Target: L-rhamnose 1-epimerase, sequence: MAVKRIGQVIGITPEDIQEYENLHANAWPSIIKIIKQANISNYSIFRYQNLLFAYLEYTGTDYEADMAKLAAEPEMQRWWKITDQMQWQVPEAKVNEWWHVINENFHVD

Starting binder, a minibinder of 74 residues: QTYEEILAEALKELQERGVPLPFRGSIYASADGADIRVYRNHKEQFVAWLEKVKEEYKDNERIRELADELIAMQ

A model of the two together, with the target as the first chain:
Amino acid sequence: MAVKRIGQVIGITPEDIQEYENLHANAWPSIIKIIKQANISNYSIFRYQNLLFAYLEYTGTDYEADMAKLAAEPEMQRWWKITDQMQWQVPEAKVNEWWHVINENFHVD
Amino acid sequence: QTYEEILAEALKELQERGVPLPFRGSIYASADGADIRVYRNHKEQFVAWLEKVKEEYKDNERIRELADELIAMQ
Repeated sequence: MAVKRIGQVIGITPEDIQEYENLHANAWPSIIKIIKQANISNYSIFRYQNLLFAYLEYTGTDYEADMAKLAAEPEMQRWWKITDQMQWQVPEAKVNEWWHVINENFHVD
Repeated sequence: QTYEEILAEALKELQERGVPLPFRGSIYASADGADIRVYRNHKEQFVAWLEKVKEEYKDNERIRELADELIAMQ
């Protein structure tokens, strides 16, 4: 059983921290459903100062296809219109990255 | 022509010319315009992103011109 583990980092606008955290404390049920349907589990977002760190696990068979389906969902697009306002890529991110993927340096089951 | 319309047109042309936009929900607003709030709220960071575009696409004069136009608008 293959599990793809993904770590990510993004900046958060200091003025938006409280709204961002409130939004995720009351995440829309539709967003939770879309994430699960994309074969994503153990999805956590952590904040330290003005950085957000995400950890998630992917258990599907075609990551790119599942992410494309997720991105096509109108409810996911509506959600991102809100959350993208509060965020900005870290300086090290490439032109096409919003959340920057970071290396996994250690893992224990 | 409004700031929002100019911004949306320039970003759309960048995308059509092969610049992958990183935002997942911001430029895909209604048919009449883009939701530009992410750019208004992050002008300095948007400029920094445009500078990355200019470096990555440095051999493409039109992409550099669009990026410079967008930078000048901020």

Every structure described here was modelled, and every effect on binding was read from a computed interface score; nothing was measured in a laboratory.

## Variant 1: Phe46Ile

The first variant carried one mutation, Phe46Ile, in the binder's second helix. By the score it was far inferior to the starting design, which therefore stayed the running best. Phe46 had packed against the target's Trp88, a loop residue. The model could not place the variant with confidence, so no contacts can be assigned to Ile46. A likely reason is the loss of an aromatic ring facing the target's tryptophan, since isoleucine is greasy but not aromatic.

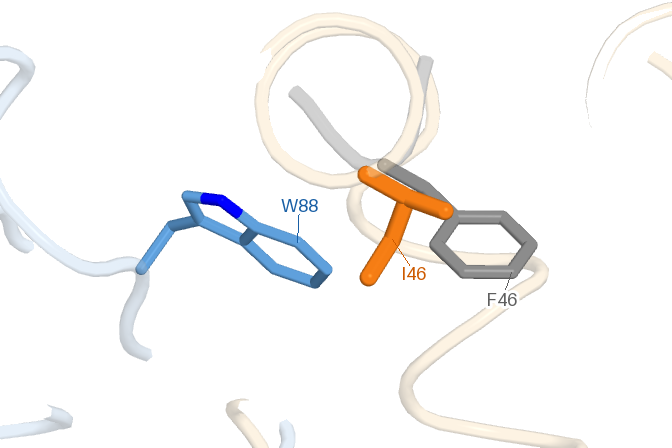
Phe46Ile laid onto the earlier design's pose, with the old side chain in gray, the new one in orange and the target's Trp88 in blue. Here and below, any dashes link polar atoms that lie close in one sampled model; the text goes by what most predictions agree on, which may be fewer bonds.

## Variant 2: Pro20Leu + Val38Ser

Two binder loop positions changed together here, Pro20Leu and Val38Ser. Computed binding went down, and neither mutation was kept. Pro20 had packed on the target's Val95 and Asn96. Val38 had packed on the target's Gln85 and Trp88, and its backbone had hydrogen-bonded to Gln85. No reliable pose came back for the pair. Serine is smaller and more polar than valine, which may have weakened the greasy contact with Trp88, but the two mutations cannot be separated.

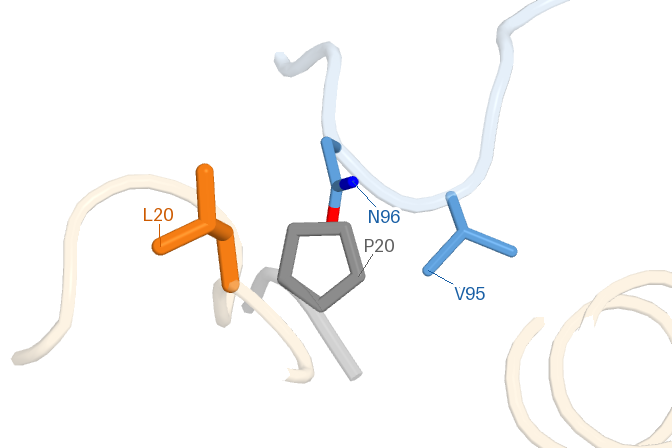
Pro20Leu beside the target's Val95 and Asn96.

## Variant 3: Arg24Ile

The next variant replaced a charged loop residue of the binder with a greasy one, Arg24Ile. The mutation was predicted to be strongly harmful, and Arg24 was retained. In the running best, Arg24 packed on the target's Trp80 and formed a salt bridge with its Asp84, both on a helix. The variant's pose was too uncertain to show what Ile24 touched. Isoleucine can neither carry a positive charge nor hydrogen-bond through its side chain, so it probably left the acidic Asp84 without a partner.

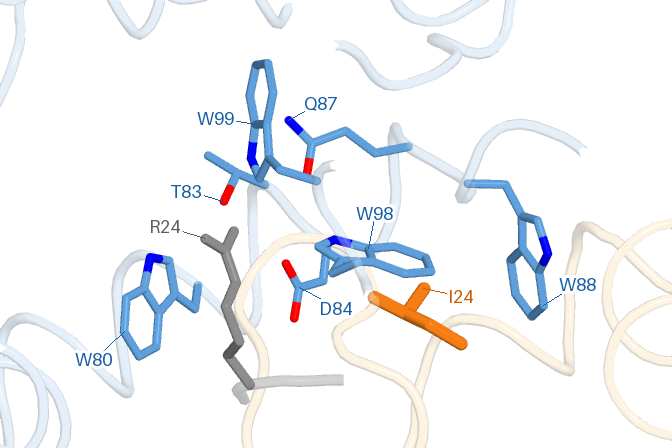
Arg24Ile laid onto the earlier design's pose, near the target's Trp80 and Asp84.

## Variant 4: Arg24His

The same position was then changed to histidine, Arg24His. This variant was predicted to bind better, and it became the running best. The salt bridge with the target's Asp84 was gone, but His24 packed on both Trp80 and Asp84 and hydrogen-bonded to Asp84, with a further hydrogen bond from its own backbone. Elsewhere on the binder, Arg37 now packed on the target's Gln85 and Tyr39 on its Trp88. Histidine is both aromatic and polar, which plausibly suits a tryptophan and an acid side by side.

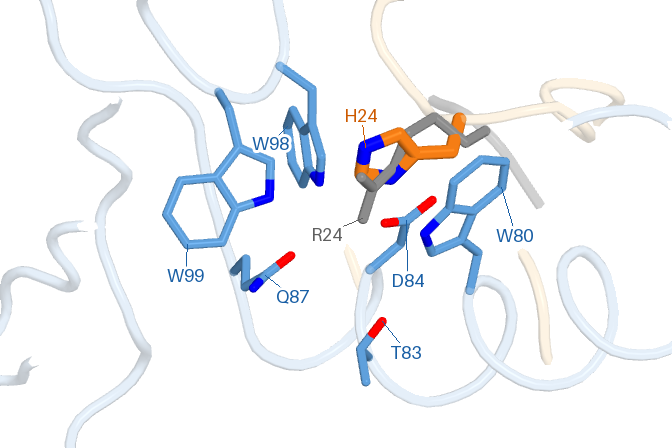
Arg24His beside the target's Trp80 and Asp84.

## Variant 5: His24Phe + Glu56Met

This variant paired His24Phe, in the binder's loop, with Glu56Met, in its second helix. The pair was predicted to destabilize the complex badly, so His24 and Glu56 both stayed. His24 had held the target's Trp80 and Asp84 as just described, while Glu56 had packed on the target's Val95. The modelled pose was not trustworthy enough to list new contacts. Phenylalanine keeps an aromatic ring but has no polar group to offer Asp84, a plausible part of the loss. The share due to Glu56Met is unknown.

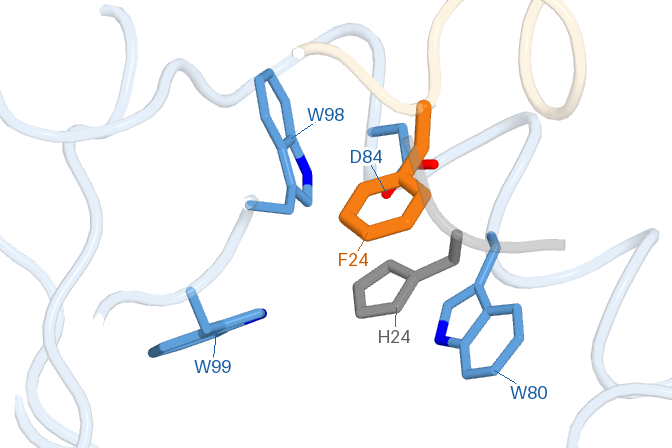
His24Phe laid onto the earlier design's pose, near the target's Trp80 and Asp84.

## Variant 6: Gly25Ser + Tyr39Ile

Two more loop positions of the binder were altered at once, Gly25Ser and Tyr39Ile. Computed binding went up, and both mutations were carried into the running best. Gly25 had made no lasting contact in the previous design; Ser25 packed on the target's Lys81 and hydrogen-bonded through its backbone to Asp84. Tyr39 had packed on the target's Trp88, and Ile39 did not. New packing also appeared between binder and target at Tyr28 with Gln77, Ala34 with Lys81, and Val38 with Asp84. The contacts gained around Ser25 may have outweighed the one lost at position 39, though the mutations were never tried apart.

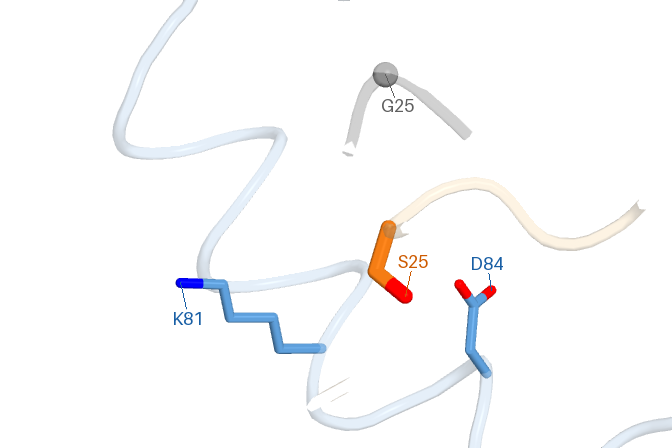
Gly25Ser beside the target's Lys81 and Asp84, with the old binder laid onto the new pose.

## Variant 7: His42Asn

A single loop mutation in the binder, His42Asn, came next. The variant was inferior by the score, and His42 remained. His42 had hydrogen-bonded to the target's Thr13 and to the backbone of Gln85 and Gln87, while packing on Gln85, Gln87 and Trp88. Asn42 kept only the packing on Trp88. Binder residues Pro20 and Ile39 gained packing on the target's Val95 and Trp88, while Ala34 lost Lys81 and Trp49 lost Trp88. Asparagine is also polar but smaller, so it may simply have been too short to keep these partners.

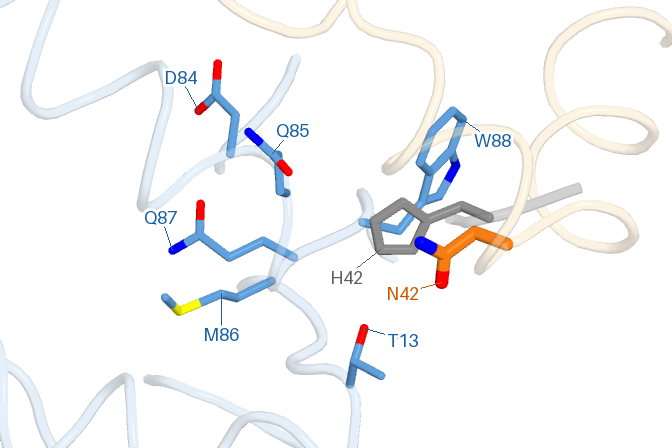
His42Asn among the target's Thr13, Gln85, Gln87 and Trp88.

## Variant 8: Tyr28Phe + Asp32Glu

Here Tyr28Phe and Asp32Glu, both in the binder's loops, were made together. The variant was predicted to bind worse, and the running best did not change. Tyr28 had packed on the target's Ala71 and Gln77; Phe28 packed on Gln77 and Trp80 instead. Asp32 had formed a salt bridge with the target's Lys81, and Glu32 made no stable contact. Losing that charge pairing is a reasonable explanation, even though glutamate is equally acidic, but the pair leaves the blame undivided.

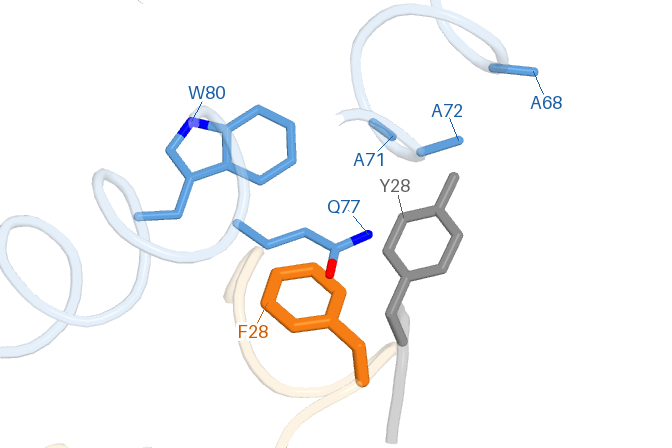
Tyr28Phe beside the target's Ala71, Gln77 and Trp80.

## Variant 9: Phe23Trp + Ala34Ile

This variant enlarged two loop side chains of the binder, with Phe23Trp and Ala34Ile. The pair was predicted to be helpful, and both mutations joined the running best. Phe23 had packed on the target's Asp84, Trp88 and Trp98; Trp23 kept the two tryptophans and let go of Asp84. Ala34 gave up its packing on Lys81 when it became isoleucine. Pro20 gained Val95 and Val38 gained Trp98, while His42 lost its packing on Gln85 and Trp49 lost Trp88. A larger aromatic surface against two tryptophans may have helped, but the contact changes were mixed.

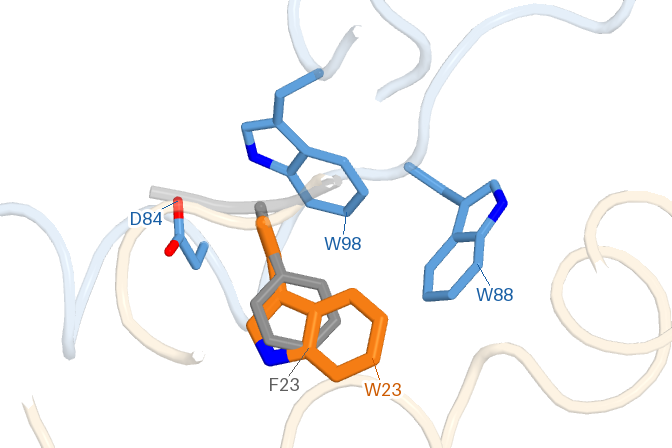
Phe23Trp beside the target's Asp84, Trp88 and Trp98.

## Variant 10: Phe46Tyr + Val53Ile

Two positions in the binder's second helix changed, Phe46Tyr and Val53Ile. Computed binding went down sharply, and neither mutation was adopted. Yet Tyr46 still packed on the target's Trp88, and Ile53 still packed on its Val95, as their predecessors had. Asn41 even gained a hydrogen bond to the backbone of Gln85, and Lys52 gained packing on Val95, while Pro20 lost Val95. These contacts do not account for so large a drop.

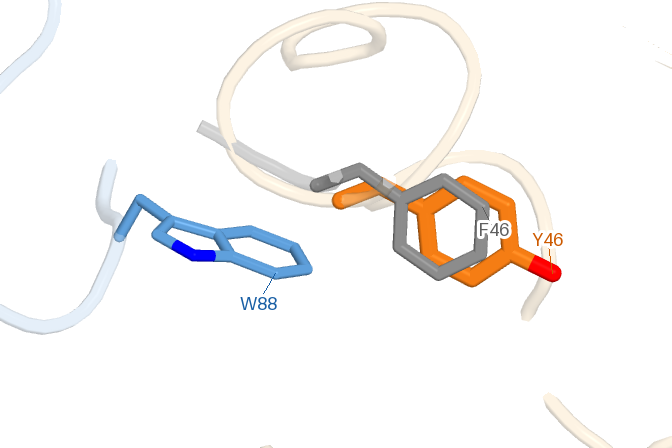
Phe46Tyr beside the target's Trp88.

## Variant 11: Pro22Met + Glu56Phe

Pro22Met, in a binder loop, was combined with Glu56Phe in the second helix. By the score this variant was far inferior, so the running best stood. Pro22 had packed on the target's Asn96 and Trp98, and Glu56 on its Val95. No dependable pose was obtained. Methionine is more flexible than proline, which may have loosened the loop, but Glu56Phe also removed a charge, and the two effects cannot be told apart.

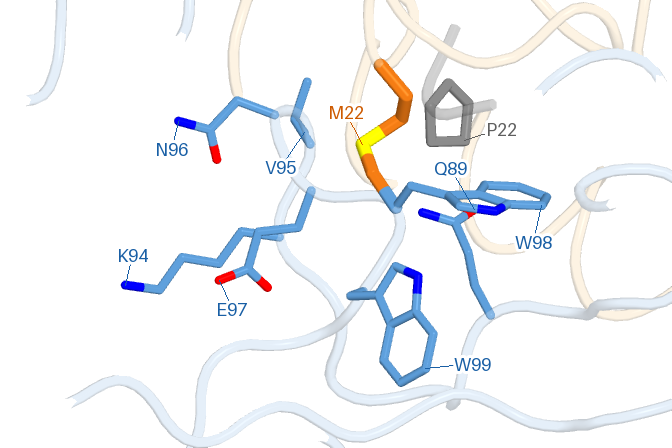
Pro22Met near the target's Asn96 and Trp98.

## Variant 12: Pro22Leu + His42Asn

Pro22Leu was next joined to His42Asn, a mutation already seen alone in an earlier background. Together they were predicted to be severely harmful, and Pro22 and His42 were kept. Pro22 had its packing on the target's Asn96 and Trp98; His42 hydrogen-bonded to Thr13 and to the backbone of Gln87, and packed on Trp88. The new pose was too uncertain to interpret. His42Asn had lowered the score by itself, so it probably contributed here, but what Pro22Leu added remains open.

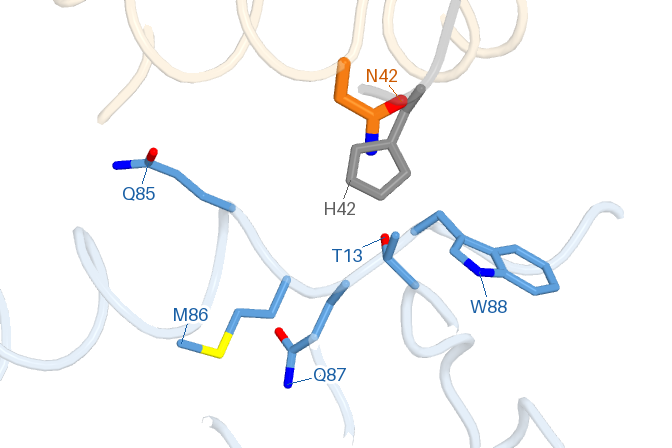
His42Asn near the target's Thr13, Gln87 and Trp88.

## Variant 13: Pro22Val + Arg37Tyr

Another pair of binder loop mutations followed, Pro22Val and Arg37Tyr. The complex was predicted to be strongly destabilized, and the running best was left as it was. Val22 kept the target's Asn96 but lost Trp98. Tyr37 still packed on Gln85 and added a hydrogen bond to it. The whole binder shifted, however: Trp23 lost Trp88, and His24 lost both Trp80 and its backbone hydrogen bond to Asp84. New contacts from Ser25 to Trp80 and from Ala29 to Gln77 evidently did not compensate. Which mutation moved the binder is unclear.

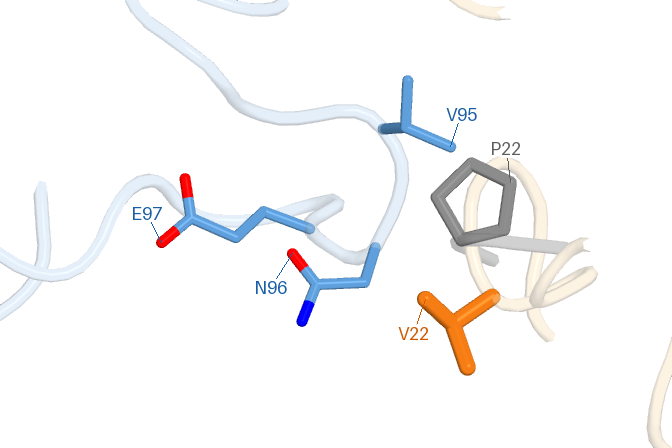
Pro22Val beside the target's Val95 and Asn96, with the old binder laid onto the new pose.

## Variant 14: Asp35Gln

A lone mutation, Asp35Gln, removed an acidic side chain from a binder loop. The variant was predicted to bind far worse, and Asp35 stayed. Asp35 had made only slight contact with the target's Lys81, and Gln35 made none that lasted. Ile34 gained packing on Lys81 and Gln85, and Asn41 gained a hydrogen bond to the backbone of Gln85. Losing a negative charge near a lysine may have mattered, but the contacts alone do not explain the size of the effect.

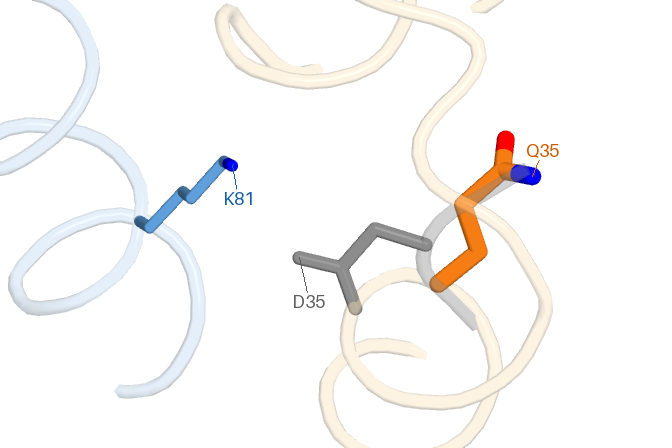
Asp35Gln near the target's Lys81.

## Variant 15: Tyr28Met

Position 28 in the binder's loop was revisited alone, as Tyr28Met. Computed binding was essentially unchanged, so the mutation was not carried forward. Tyr28 had packed on the target's Ala71, Gln77 and Trp80; Met28 held Gln77 and Trp80 and lost only Ala71. Methionine is also large and greasy, which probably let it fill much the same role.

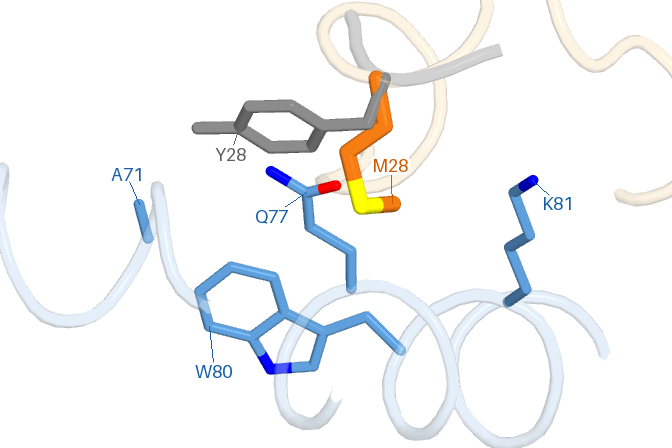
Tyr28Met beside the target's Ala71, Gln77 and Trp80.

## Variant 16: His24Lys + Gln45Glu

This variant joined His24Lys, in the loop, to Gln45Glu, in the second helix. The two were predicted to be very harmful together, and neither was kept. His24 had packed on the target's Trp80, Asp84 and Trp98 and hydrogen-bonded to Asp84; Lys24 only grazed Asn96. Gln45 had packed on Trp88 and bonded to it through its backbone; Glu45 made just a faint contact with Val95. The binder had shifted. Lysine has a positive charge but no aromatic ring, which may be why it did not replace histidine.

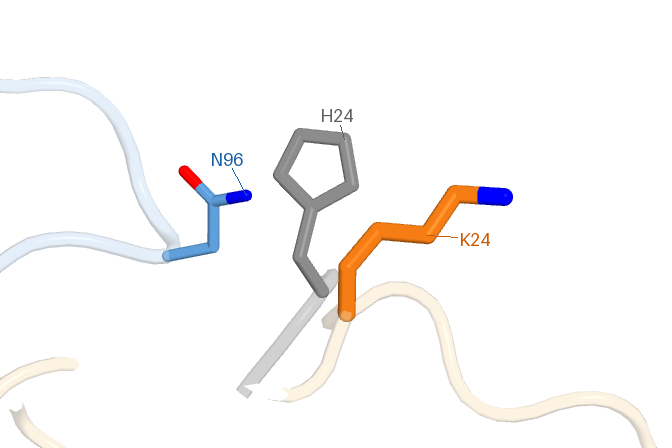
His24Lys near the target's Asn96, with the old binder laid onto the new pose.

## The final design

The overall best was the design reached with Phe23Trp + Ala34Ile. It carries Phe23Trp, Arg24His, Gly25Ser, Ala34Ile and Tyr39Ile, and is predicted to bind far better than the starting design.

Final binder: QTYEEILAEALKELQERGVPLPWHSSIYASADGIDIRVIRNHKEQFVAWLEKVKEEYKDNERIRELADELIAMQ

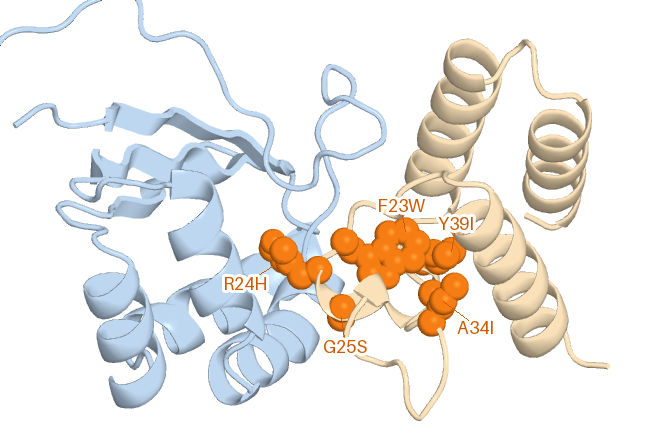
The whole final complex, with the target in pale blue, the binder in pale orange and the side chains that differ from the start as orange spheres.

## What this target wants from a binder

The predictions favor a binder that surrounds the target's Trp80, Trp88 and Trp98 with aromatic and greasy side chains while answering the charges of Asp84 and Lys81.

Position 24 offers the clearest lesson. Histidine, aromatic and polar, scored best beside Trp80 and Asp84; arginine was workable, and isoleucine alone was much worse. Phenylalanine and lysine also failed, though each came with a second mutation. At position 46, phenylalanine is favored against Trp88: isoleucine alone did badly, as did tyrosine alongside Val53Ile. Tryptophan at 23 and serine at 25 belong to improved designs, but each arrived with a partner, so their separate value is unproven.

Position 42 favors histidine, which reaches Thr13 and the backbone of Gln87; asparagine alone scored worse. Proline is the safer choice at 22, where methionine, leucine and valine all sat in much weaker variants, always with another mutation. Position 28 is more tolerant: methionine matched tyrosine, and phenylalanine was inferior only in a pair.

Near Lys81, the predictions favor keeping the acidic residues Asp32 and Asp35, with firmer evidence for Asp35, which was tested alone. In the second helix, Gln45 and Glu56 are best left alone, since every variant that changed them lost ground, although always in company.

What to avoid, then, is a purely greasy side chain facing Asp84, a lost negative charge near Lys81, and a shortened side chain at 42. Testing the paired mutations singly would settle most of the remaining doubt.